A tyrosine stands at the start of a helix on our target, a GNAT family protein from Paenibacillus, offering both a broad aromatic face and a hydroxyl group. Farther along the same helix come leucines, histidines and a tryptophan. The binder facing this stretch is a nanobody of 123 residues.

Target sequence: MIQAKGRGYGTTTLKLLVHWAFNHKDTHRLWLDVKDYNVRAQHIYEAPGFKLEGTLRDCIRTEGGFESMTIMSMLREEYKGNDSM

Starting nanobody: QVQLQESGGGLVQAGGSLRLSCTTSGLTTDDYILSWFRQAPGEEREFVGAILLSDGYSDYADSVKGRFTISRDNAKNTFYLQMNSLKTEDTAVYYCAANQIRRGFSLDDVDYWGQGTQVTVSS

Backbone model:
Amino acid sequence: MIQAKGRGYGTTTLKLLVHWAFNHKDTHRLWLDVKDYNVRAQHIYEAPGFKLEGTLRDCIRTEGGFESMTIMSMLREEYKGNDSM
Amino acid sequence: QVQLQESGGGLVQAGGSLRLSCTTSGLTTDDYILSWFRQAPGEEREFVGAILLSDGYSDYADSVKGRFTISRDNAKNTFYLQMNSLKTEDTAVYYCAANQIRRGFSLDDVDYWGQGTQVTVSS
């Protein structure tokens, strides 16, 4: 898998995903998992309004030990259509 | 199984316009984000813009906003990059890309890439 690089891809993909979920599917809750050490991704998700729900401790076994996943979510009533509210 | 093929590249004068096409096959649902990227020699691949296959909602990198537009023709399994007011810094190989919205979807990854088409903008 070739890693996509470039300013704004992750932010744009997130914007389109949120639009897809709340405008095309009758979604009440959209949630994502992210490695707990990936603080940059977590900040990107906070900007459109995703909120932290918790951490799944040591949920992934790796060669060097275990990794945790942070769960973040957005509810339909929190979605503002990117109106900067 | 998913295949993407770009076409429409070429030489164009600065200030001019060019439309690229990406023909798709193997997209079995409309749950895709379709994207354009570009890569200049010696540089990393740069995001240009993206569009939802399902309803055409789109957004773009700041460097091309107002100049580039992505559109789709789902009946022809094709999406386009209309490039206007071209600058020499737009010279690059342009790639189309697809990412399926599904469980395990990654916001930073691309599931499928095309082979690329060269765009050269002369001054």
């Amino acid at each position: 898998m070739i890693q996509a690089k470039g300013r704004g891809y992750g932010t744009t993909t997130l914007k389109l995903l949120v639009h897809w979920a709340f405008n095309h599917k009758d979604t009440h809750r959209l949630w994502l998992d992210v490695k707990d050490y990936n603080v940059r991704a977590q900040h990107i998700y906070e900007a459109p309004g995703f909120k932290l729900e918790g951490t799944l401790r040591d949920c992934i076994r790796t060669e060097g030990g275990f990794e945790s996943m942070t769960i973040m979510s957005m509810l339909r009533e929190e979605y503002k259509g990117n109106d900067s509210m | 199984q998913v295949q993407l093929q770009e076409s429409g590249g070429g030489l164009v004068q600065a200030g001019g316009s060019l439309r690229l096409s990406c023909t798709t096959s193997g997209l079995t649902t409309d749950d895709y984000i379709l994207s354009w990227f570009r890569q200049a020699p010696g540089e990393e691949r740069e995001f240009v813009g993206a569009i939802l296959l399902s309803d055409g909602y789109s957004d773009y990198a700041d460097s091309v906003k107002g100049r580039f537009t992505i559109s789709r023709d789902n009946a022809k399994n094709t999406f386009y990059l209309q490039m206007n007011s071209l600058k020499t810094e737009d010279t690059a190989v342009y790639y189309c890309a697809a990412n399926q919205i599904r469980r395990g979807f990654s916001l930073d990854d691309v599931d499928y890439w095309g082979q690329g088409t060269q765009v050269t903008v002369s001054s």

All structures and outcomes here are computed predictions, and none comes from an experiment. Residues are numbered sequentially along each chain, without an antibody numbering scheme.

At the start, the nanobody's framework residues Phe37 and Phe47 rest against that tyrosine, the target's Tyr9. CDR3 covers the target's Thr13 and Leu17, CDR1 touches Leu16 and Trp20, and CDR2 spans Lys15 to His24. Each mutant is made from the best design so far, the baseline, and compared with it.

## Mutant 1: two edits in CDR3

With p.Asn99Gln/p.Gln100Lys, predicted affinity is essentially unchanged. The longer Gln99 hydrogen-bonds to the target's Tyr9, which Asn99 only grazes, but the binder's Asp109 loses its backbone hydrogen bond to that tyrosine, so the two may cancel. Neither side chain at position 100 keeps steady contact with the target.

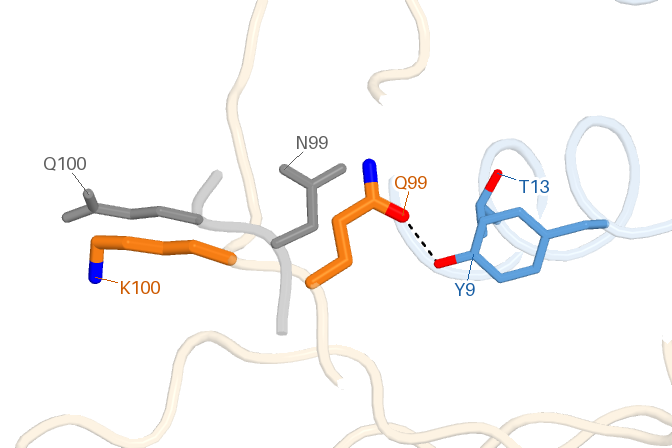
The p.Asn99Gln/p.Gln100Lys site near the target's Tyr9 and Thr13, with old side chains in gray, new ones in orange and target residues in blue. In every panel, a dashed line is a polar contact in that particular model; the text counts only contacts that most of the models share.

## Mutant 2: tryptophan at 105

The CDR3 edit p.Phe105Trp is predicted to be harmless. The larger ring keeps phenylalanine's contact with the target's Thr13 but leaves Leu17, while the backbone of the binder's Leu107 gains a hydrogen bond to Thr13. With no net benefit, the starting design remains the baseline.

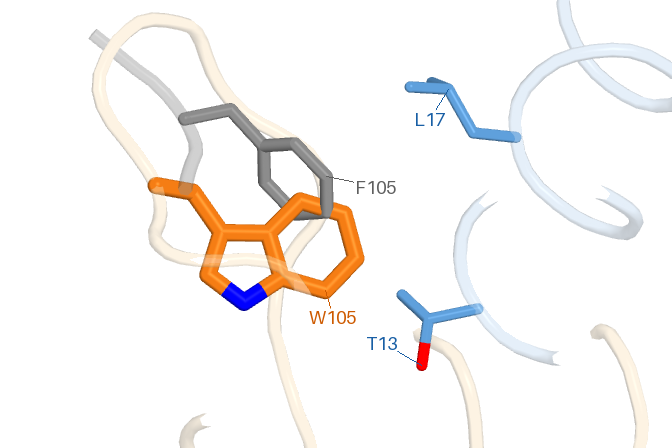
A close-up of p.Phe105Trp with the target's Thr13 and Leu17.

## Mutant 3: isoleucine at 54

Predicted affinity increases with p.Ser54Ile in CDR2. Both side chains lie against the target's His24, but isoleucine offers the ring more nonpolar surface, a plausible source of the gain. The backbone bond from the binder's Leu107 to Thr13 appears too, though it brought no net benefit in mutant 2. This design becomes the baseline.

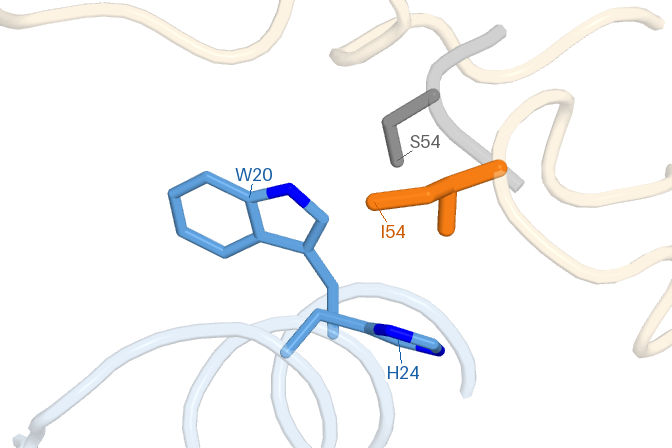
The p.Ser54Ile edit beside the target's Trp20 and His24.

## Mutant 4: two aromatic positions

The pair p.Tyr57Leu/p.Phe105Tyr leaves predicted affinity about level. In CDR2, Leu57 keeps the target's Leu16 and His19 but gives up Lys15 and Asn82. Tyr105 adds the target's Leu17 to its Thr13 contact. Elsewhere, the binder's Asp59 and Val110 lose packing and Leu107 loses its backbone bond, all at no evident net cost.

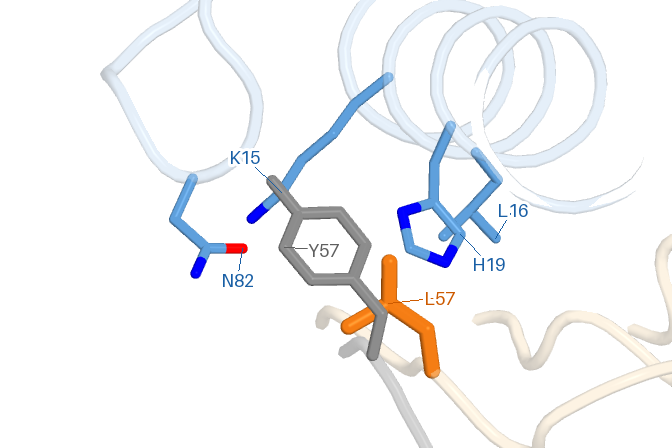
The p.Tyr57Leu edit with the target's Lys15, Leu16, His19 and Asn82.

## Mutant 5: two edits in CDR2

The p.Leu52Phe/p.Asp55Ser mutant is expected to be a weaker binder. Phe52 trades the target's His19 for Leu17. Ser55 touches Trp20 but lacks the hydrogen bonds that Asp55 makes to the target's His19 and His24. The binder's Asp31 also loses its hold on Trp20 and its salt bridge to Lys25. New packing elsewhere apparently cannot replace these polar links, though either edit could be responsible.

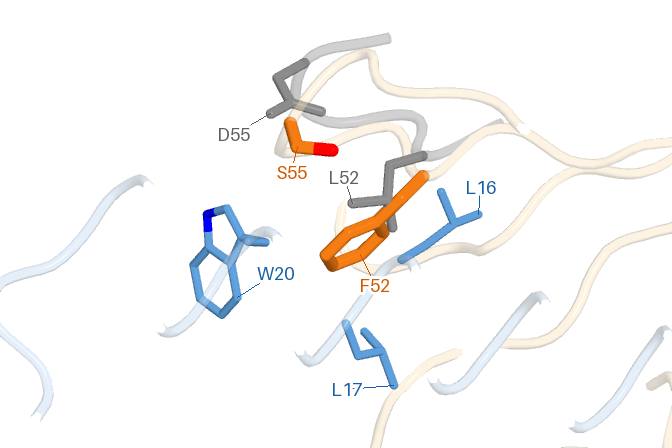
The p.Leu52Phe/p.Asp55Ser edits near the target's Leu16, Leu17 and Trp20, with the old binder laid onto the new pose.

## Mutant 6: lysine at 105

Introducing p.Phe105Lys makes little predicted difference. The ring's packing against the target's Thr13 disappears, and the flexible lysine finds no lasting partner. Backbone hydrogen bonds from the binder's Leu107 and Asp109 go as well. Phe105 seems to contribute little in this baseline.

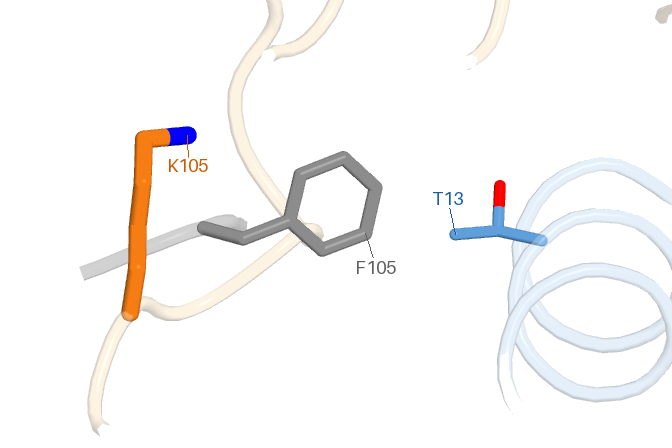
The p.Phe105Lys edit next to the target's Thr13.

## Mutant 7: leucine at 57

On its own, p.Tyr57Leu is predicted to be harmless, and the baseline keeps its tyrosine. As in mutant 4, leucine holds the target's Leu16 and His19 while releasing Lys15 and Asn82. A medium-sized hydrophobic side chain appears to cover the useful part of this patch.

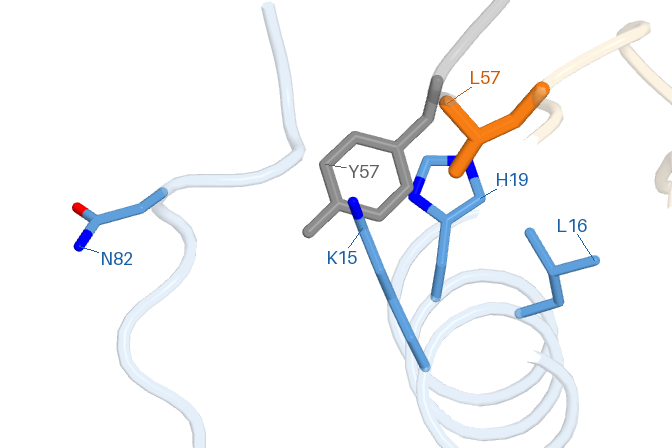
A view of p.Tyr57Leu among the target's Lys15, Leu16, His19 and Asn82.

## Mutant 8: isoleucine at 52

With p.Leu52Ile, predicted affinity decreases. The binder still touches the target's Leu16 and Trp20 from this position, but no longer His19. Isoleucine has the same atoms as leucine and branches closer to the backbone, so the likely problem is shape.

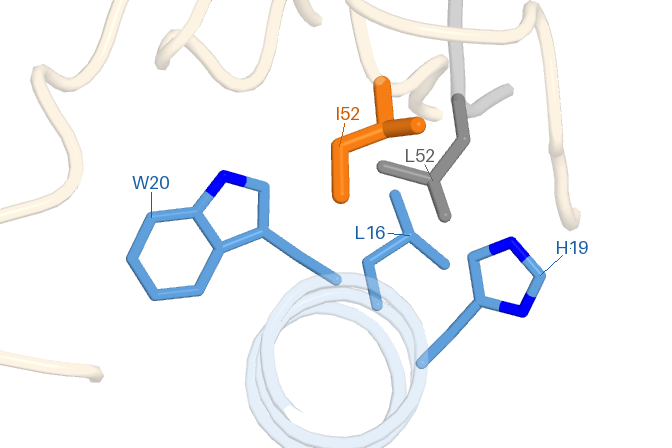
The p.Leu52Ile edit facing the target's Leu16, His19 and Trp20.

## Mutant 9: lysine at 108

The charge reversal p.Asp108Lys is predicted to be neutral. In CDR3, Asp108 only brushes the target's Tyr9 and Gly10, and lysine just brushes Tyr9. The binder's Phe105 and Leu107 let go of Thr13 without apparent penalty. The sign of the charge seems unimportant in this baseline.

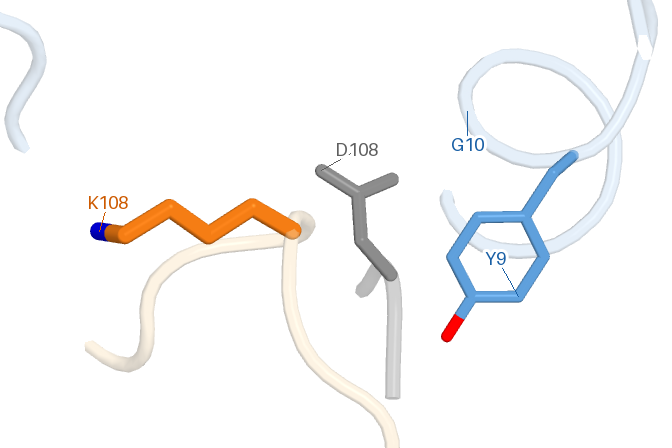
The p.Asp108Lys edit near the target's Tyr9 and Gly10.

## Mutant 10: tyrosine at 105

Predicted affinity holds steady with p.Phe105Tyr. Either ring rests on the target's Thr13, and the added hydroxyl finds no hydrogen-bond partner across the interface. The backbone bond from the binder's Leu107 vanishes again, further suggesting that it is dispensable.

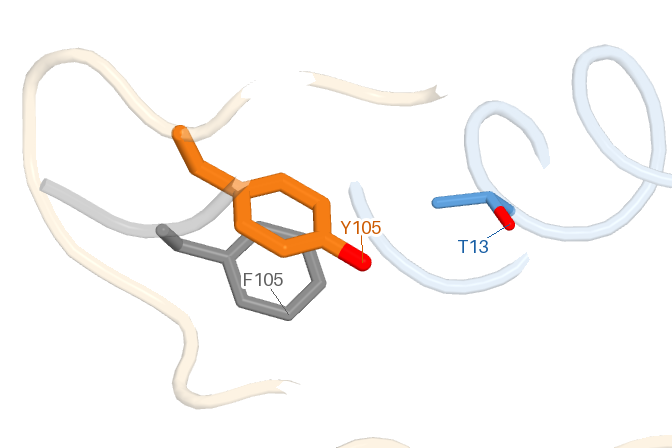
A close-up of p.Phe105Tyr and the target's Thr13.

## Mutant 11: glutamate at 108

The conservative p.Asp108Glu is predicted to be harmless. Glutamate keeps the charge and reaches slightly farther, yet only skims the target's Ala4 and Tyr9. That fits a position at the rim of the interface, and Asp108 stays.

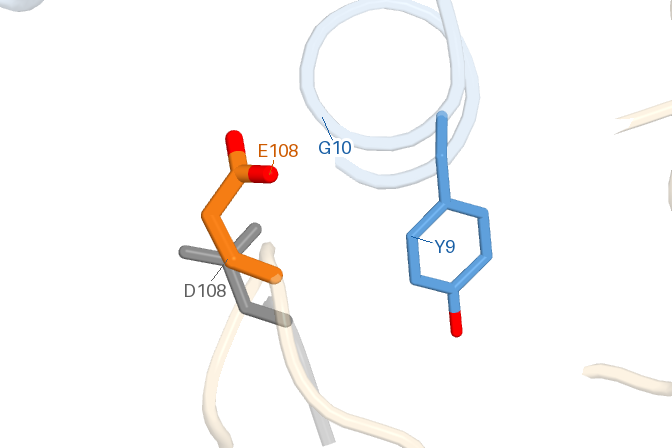
The p.Asp108Glu edit with the target's Tyr9 and Gly10.

## Mutant 12: arginine at 99, tryptophan at 105

The combination p.Asn99Arg/p.Phe105Trp is expected to be a stronger binder. Trp105 lies across the target's Thr13 and Leu17, where the baseline's phenylalanine reaches only Thr13. Arg99 gives up asparagine's hydrogen bond to the target's Tyr9 and only grazes Tyr9 and Thr13, while the binder's Leu107 leaves Thr13.

Tryptophan alone was neutral in the starting design, which hints at a role for arginine or for the pairing, but the contacts do not settle it. Both edits enter the baseline.

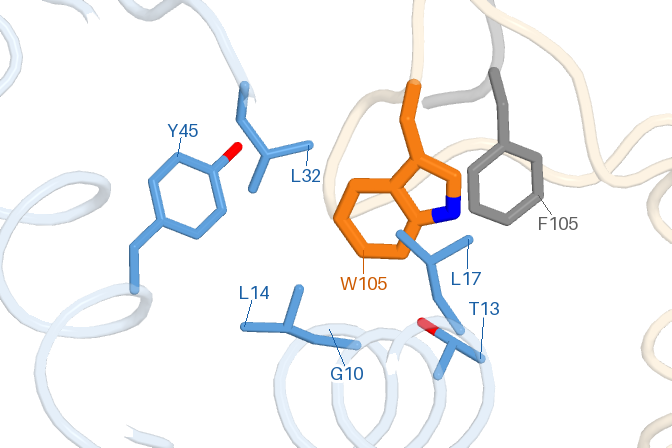
The p.Phe105Trp edit among target residues including Thr13, Leu17 and Leu32, with the old binder laid onto the new pose.

## Mutant 13: positions 33 and 51

Together, p.Ile33Tyr/p.Ile51Asn are predicted to be harmful. In CDR1, Tyr33 keeps isoleucine's packing on the target's Thr13 and Leu16, adds Tyr9, and hydrogen-bonds to Tyr9 and Thr13. Position 51 in CDR2 hardly meets the target in either form. The contacts do not explain the loss; the bulky ring may strain the fit, or asparagine may weaken the loop's hydrophobic support.

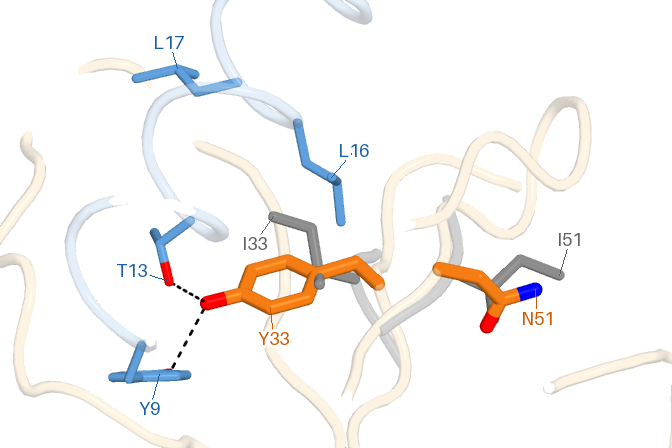
The p.Ile33Tyr/p.Ile51Asn edits with the target's Tyr9, Thr13, Leu16 and Leu17.

## Mutant 14: positions 31 and 50

Predicted affinity decreases sharply with p.Asp31Met/p.Ala50Tyr, and the complex can no longer be modelled reliably. In the baseline, CDR1's Asp31 hydrogen-bonds to the target's Trp20 and pairs with Lys25, a role methionine is poorly equipped for. CDR2's Ala50 sits just off the target's Thr12 and Leu16, where tyrosine may have no room. Either edit, or both, could be the cause.

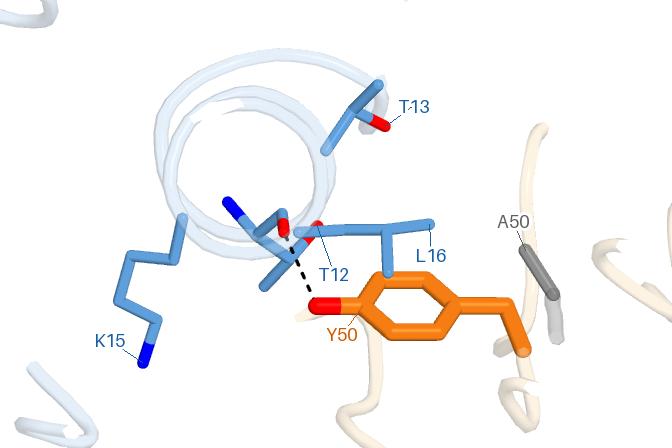
The p.Ala50Tyr edit near the target's Thr12, Thr13, Lys15 and Leu16.

## Mutant 15: valine at 108

The p.Asp108Val mutant is expected to be a weaker binder. Valine packs against the target's Tyr9, which aspartate only brushes, so added contact is no guarantee of improvement. Lysine and glutamate were tolerated in the previous baseline, suggesting that this position prefers a polar side chain or dislikes branching near the backbone.

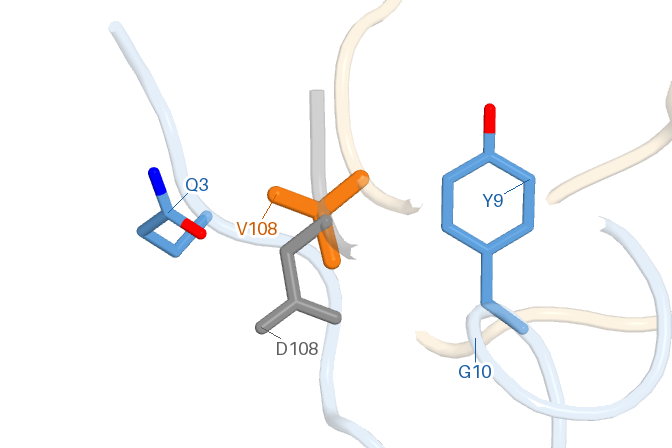
The p.Asp108Val edit alongside the target's Gln3, Tyr9 and Gly10.

## Mutant 16: back to position 57

Made in the baseline carrying Arg99 and Trp105, p.Tyr57Leu is predicted to be helpful. Leucine again keeps the target's Leu16 and His19 and drops Lys15, while the binder's Leu52 withdraws from Leu16 and His19. No new contact explains the gain. Since this edit was neutral earlier, the CDR3 changes may have shifted the fit in leucine's favor. Leu57 is carried forward.

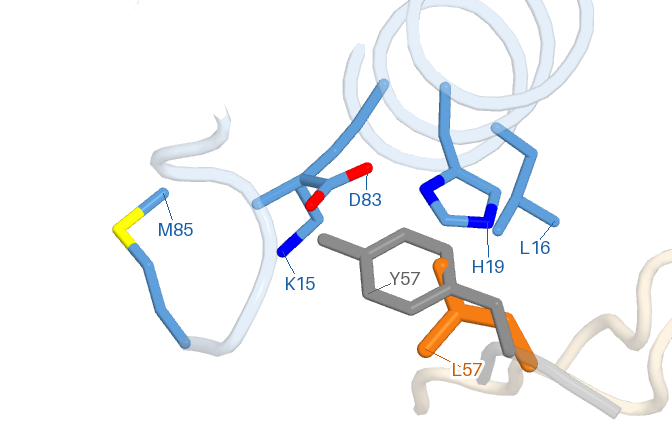
The p.Tyr57Leu edit with the target's Lys15, Leu16, His19, Asp83 and Met85.

## Mutant 17: isoleucine at 99

With p.Arg99Ile, predicted affinity decreases steeply. Isoleucine packs on the target's Tyr9 more closely than arginine does, and the binder's Phe37 and Leu107 gain contacts. However, the binder's Trp105 loses the target's Thr13 and Leu32, and framework Arg45 loses the target's Ile2. Asparagine, glutamine and arginine have all been accommodated here, so a branched hydrophobic residue may disturb the way CDR3 sits.

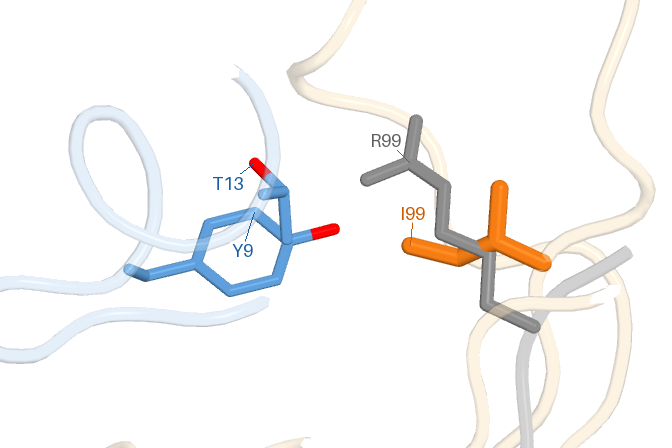
The p.Arg99Ile edit beside the target's Tyr9 and Thr13.

## Mutant 18: glutamate at 109

The CDR3 edit p.Asp109Glu has no clear effect on predicted affinity. Both residues hydrogen-bond to the target's Tyr9 through the backbone, which a longer side chain need not disturb. The baseline keeps Asp109.

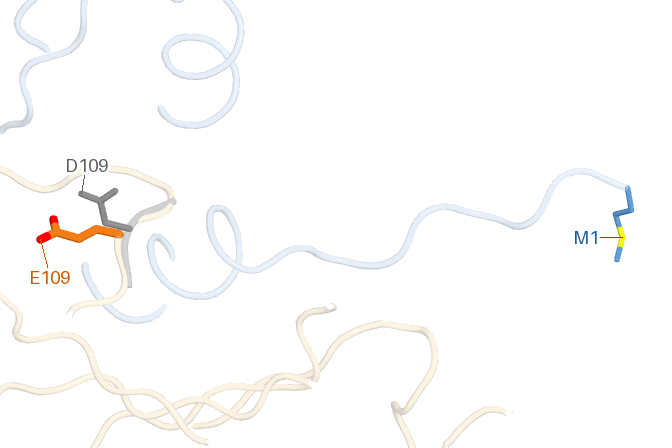
A close-up of p.Asp109Glu with the target's Met1.

## Mutant 19: tyrosine at 107

The edit p.Leu107Tyr is predicted to be harmful. CDR3's Leu107 nestles among the target's Gly10, Ala41, Ile44 and Tyr45. Tyrosine keeps only Gly10 and Tyr45, though it gains a backbone bond to Thr13. The binder's Trp105 also loses the target's Leu32, and Asp108 loses a salt bridge to the target's Arg40. The ring is probably too large for this pocket and displaces its neighbors.

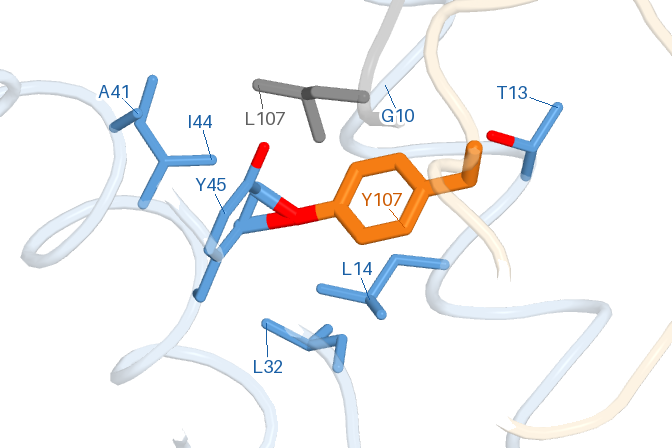
The p.Leu107Tyr edit among target residues including Gly10, Thr13, Ala41, Ile44 and Tyr45.

## What this target wants

The best design is mutant 16, carrying p.Ser54Ile/p.Tyr57Leu/p.Asn99Arg/p.Phe105Trp. It is expected to be a much stronger binder than the starting nanobody, and its interface is modelled with confidence.

Final nanobody: QVQLQESGGGLVQAGGSLRLSCTTSGLTTDDYILSWFRQAPGEEREFVGAILLIDGLSDYADSVKGRFTISRDNAKNTFYLQMNSLKTEDTAVYYCAARQIRRGWSLDDVDYWGQGTQVTVSS

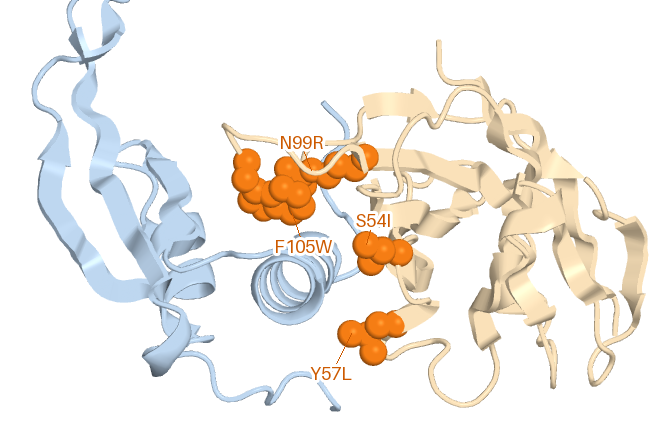
The final complex, with the target in pale blue, the binder in pale orange and the side chains that differ from the start as orange spheres.

Along the target's main helix, the predictions favor medium-sized hydrophobic side chains: the binder's Ile54 against His24, Leu52 against Trp20, and Leu57 against Leu16 and His19. Acidic binder residues supply the polar links, with Asp31 engaging Trp20 and Lys25, Asp55 both histidines, and Asp59 Lys15. Their individual contributions remain untested, as do those of the binder's Ile33 on Thr13 and Leu16, Ile101 on Trp20, and Phe37, Phe47 and Val110 around Tyr9.

In CDR3, the predictions favor Arg99 together with Trp105, and a compact Leu107 in the pocket lined by the target's Ala41, Ile44 and Tyr45. Position 108 fares best when charged, and position 109 accepts either acidic residue.

They disfavor isoleucine at binder positions 52 and 99, valine at 108 and tyrosine at 107, as well as the paired edits that put tyrosine at 33 or 50 or remove Asp31 or Asp55. Extra contact with the target's Tyr9 is a poor guide on its own, since it repeatedly accompanies lower predicted affinity.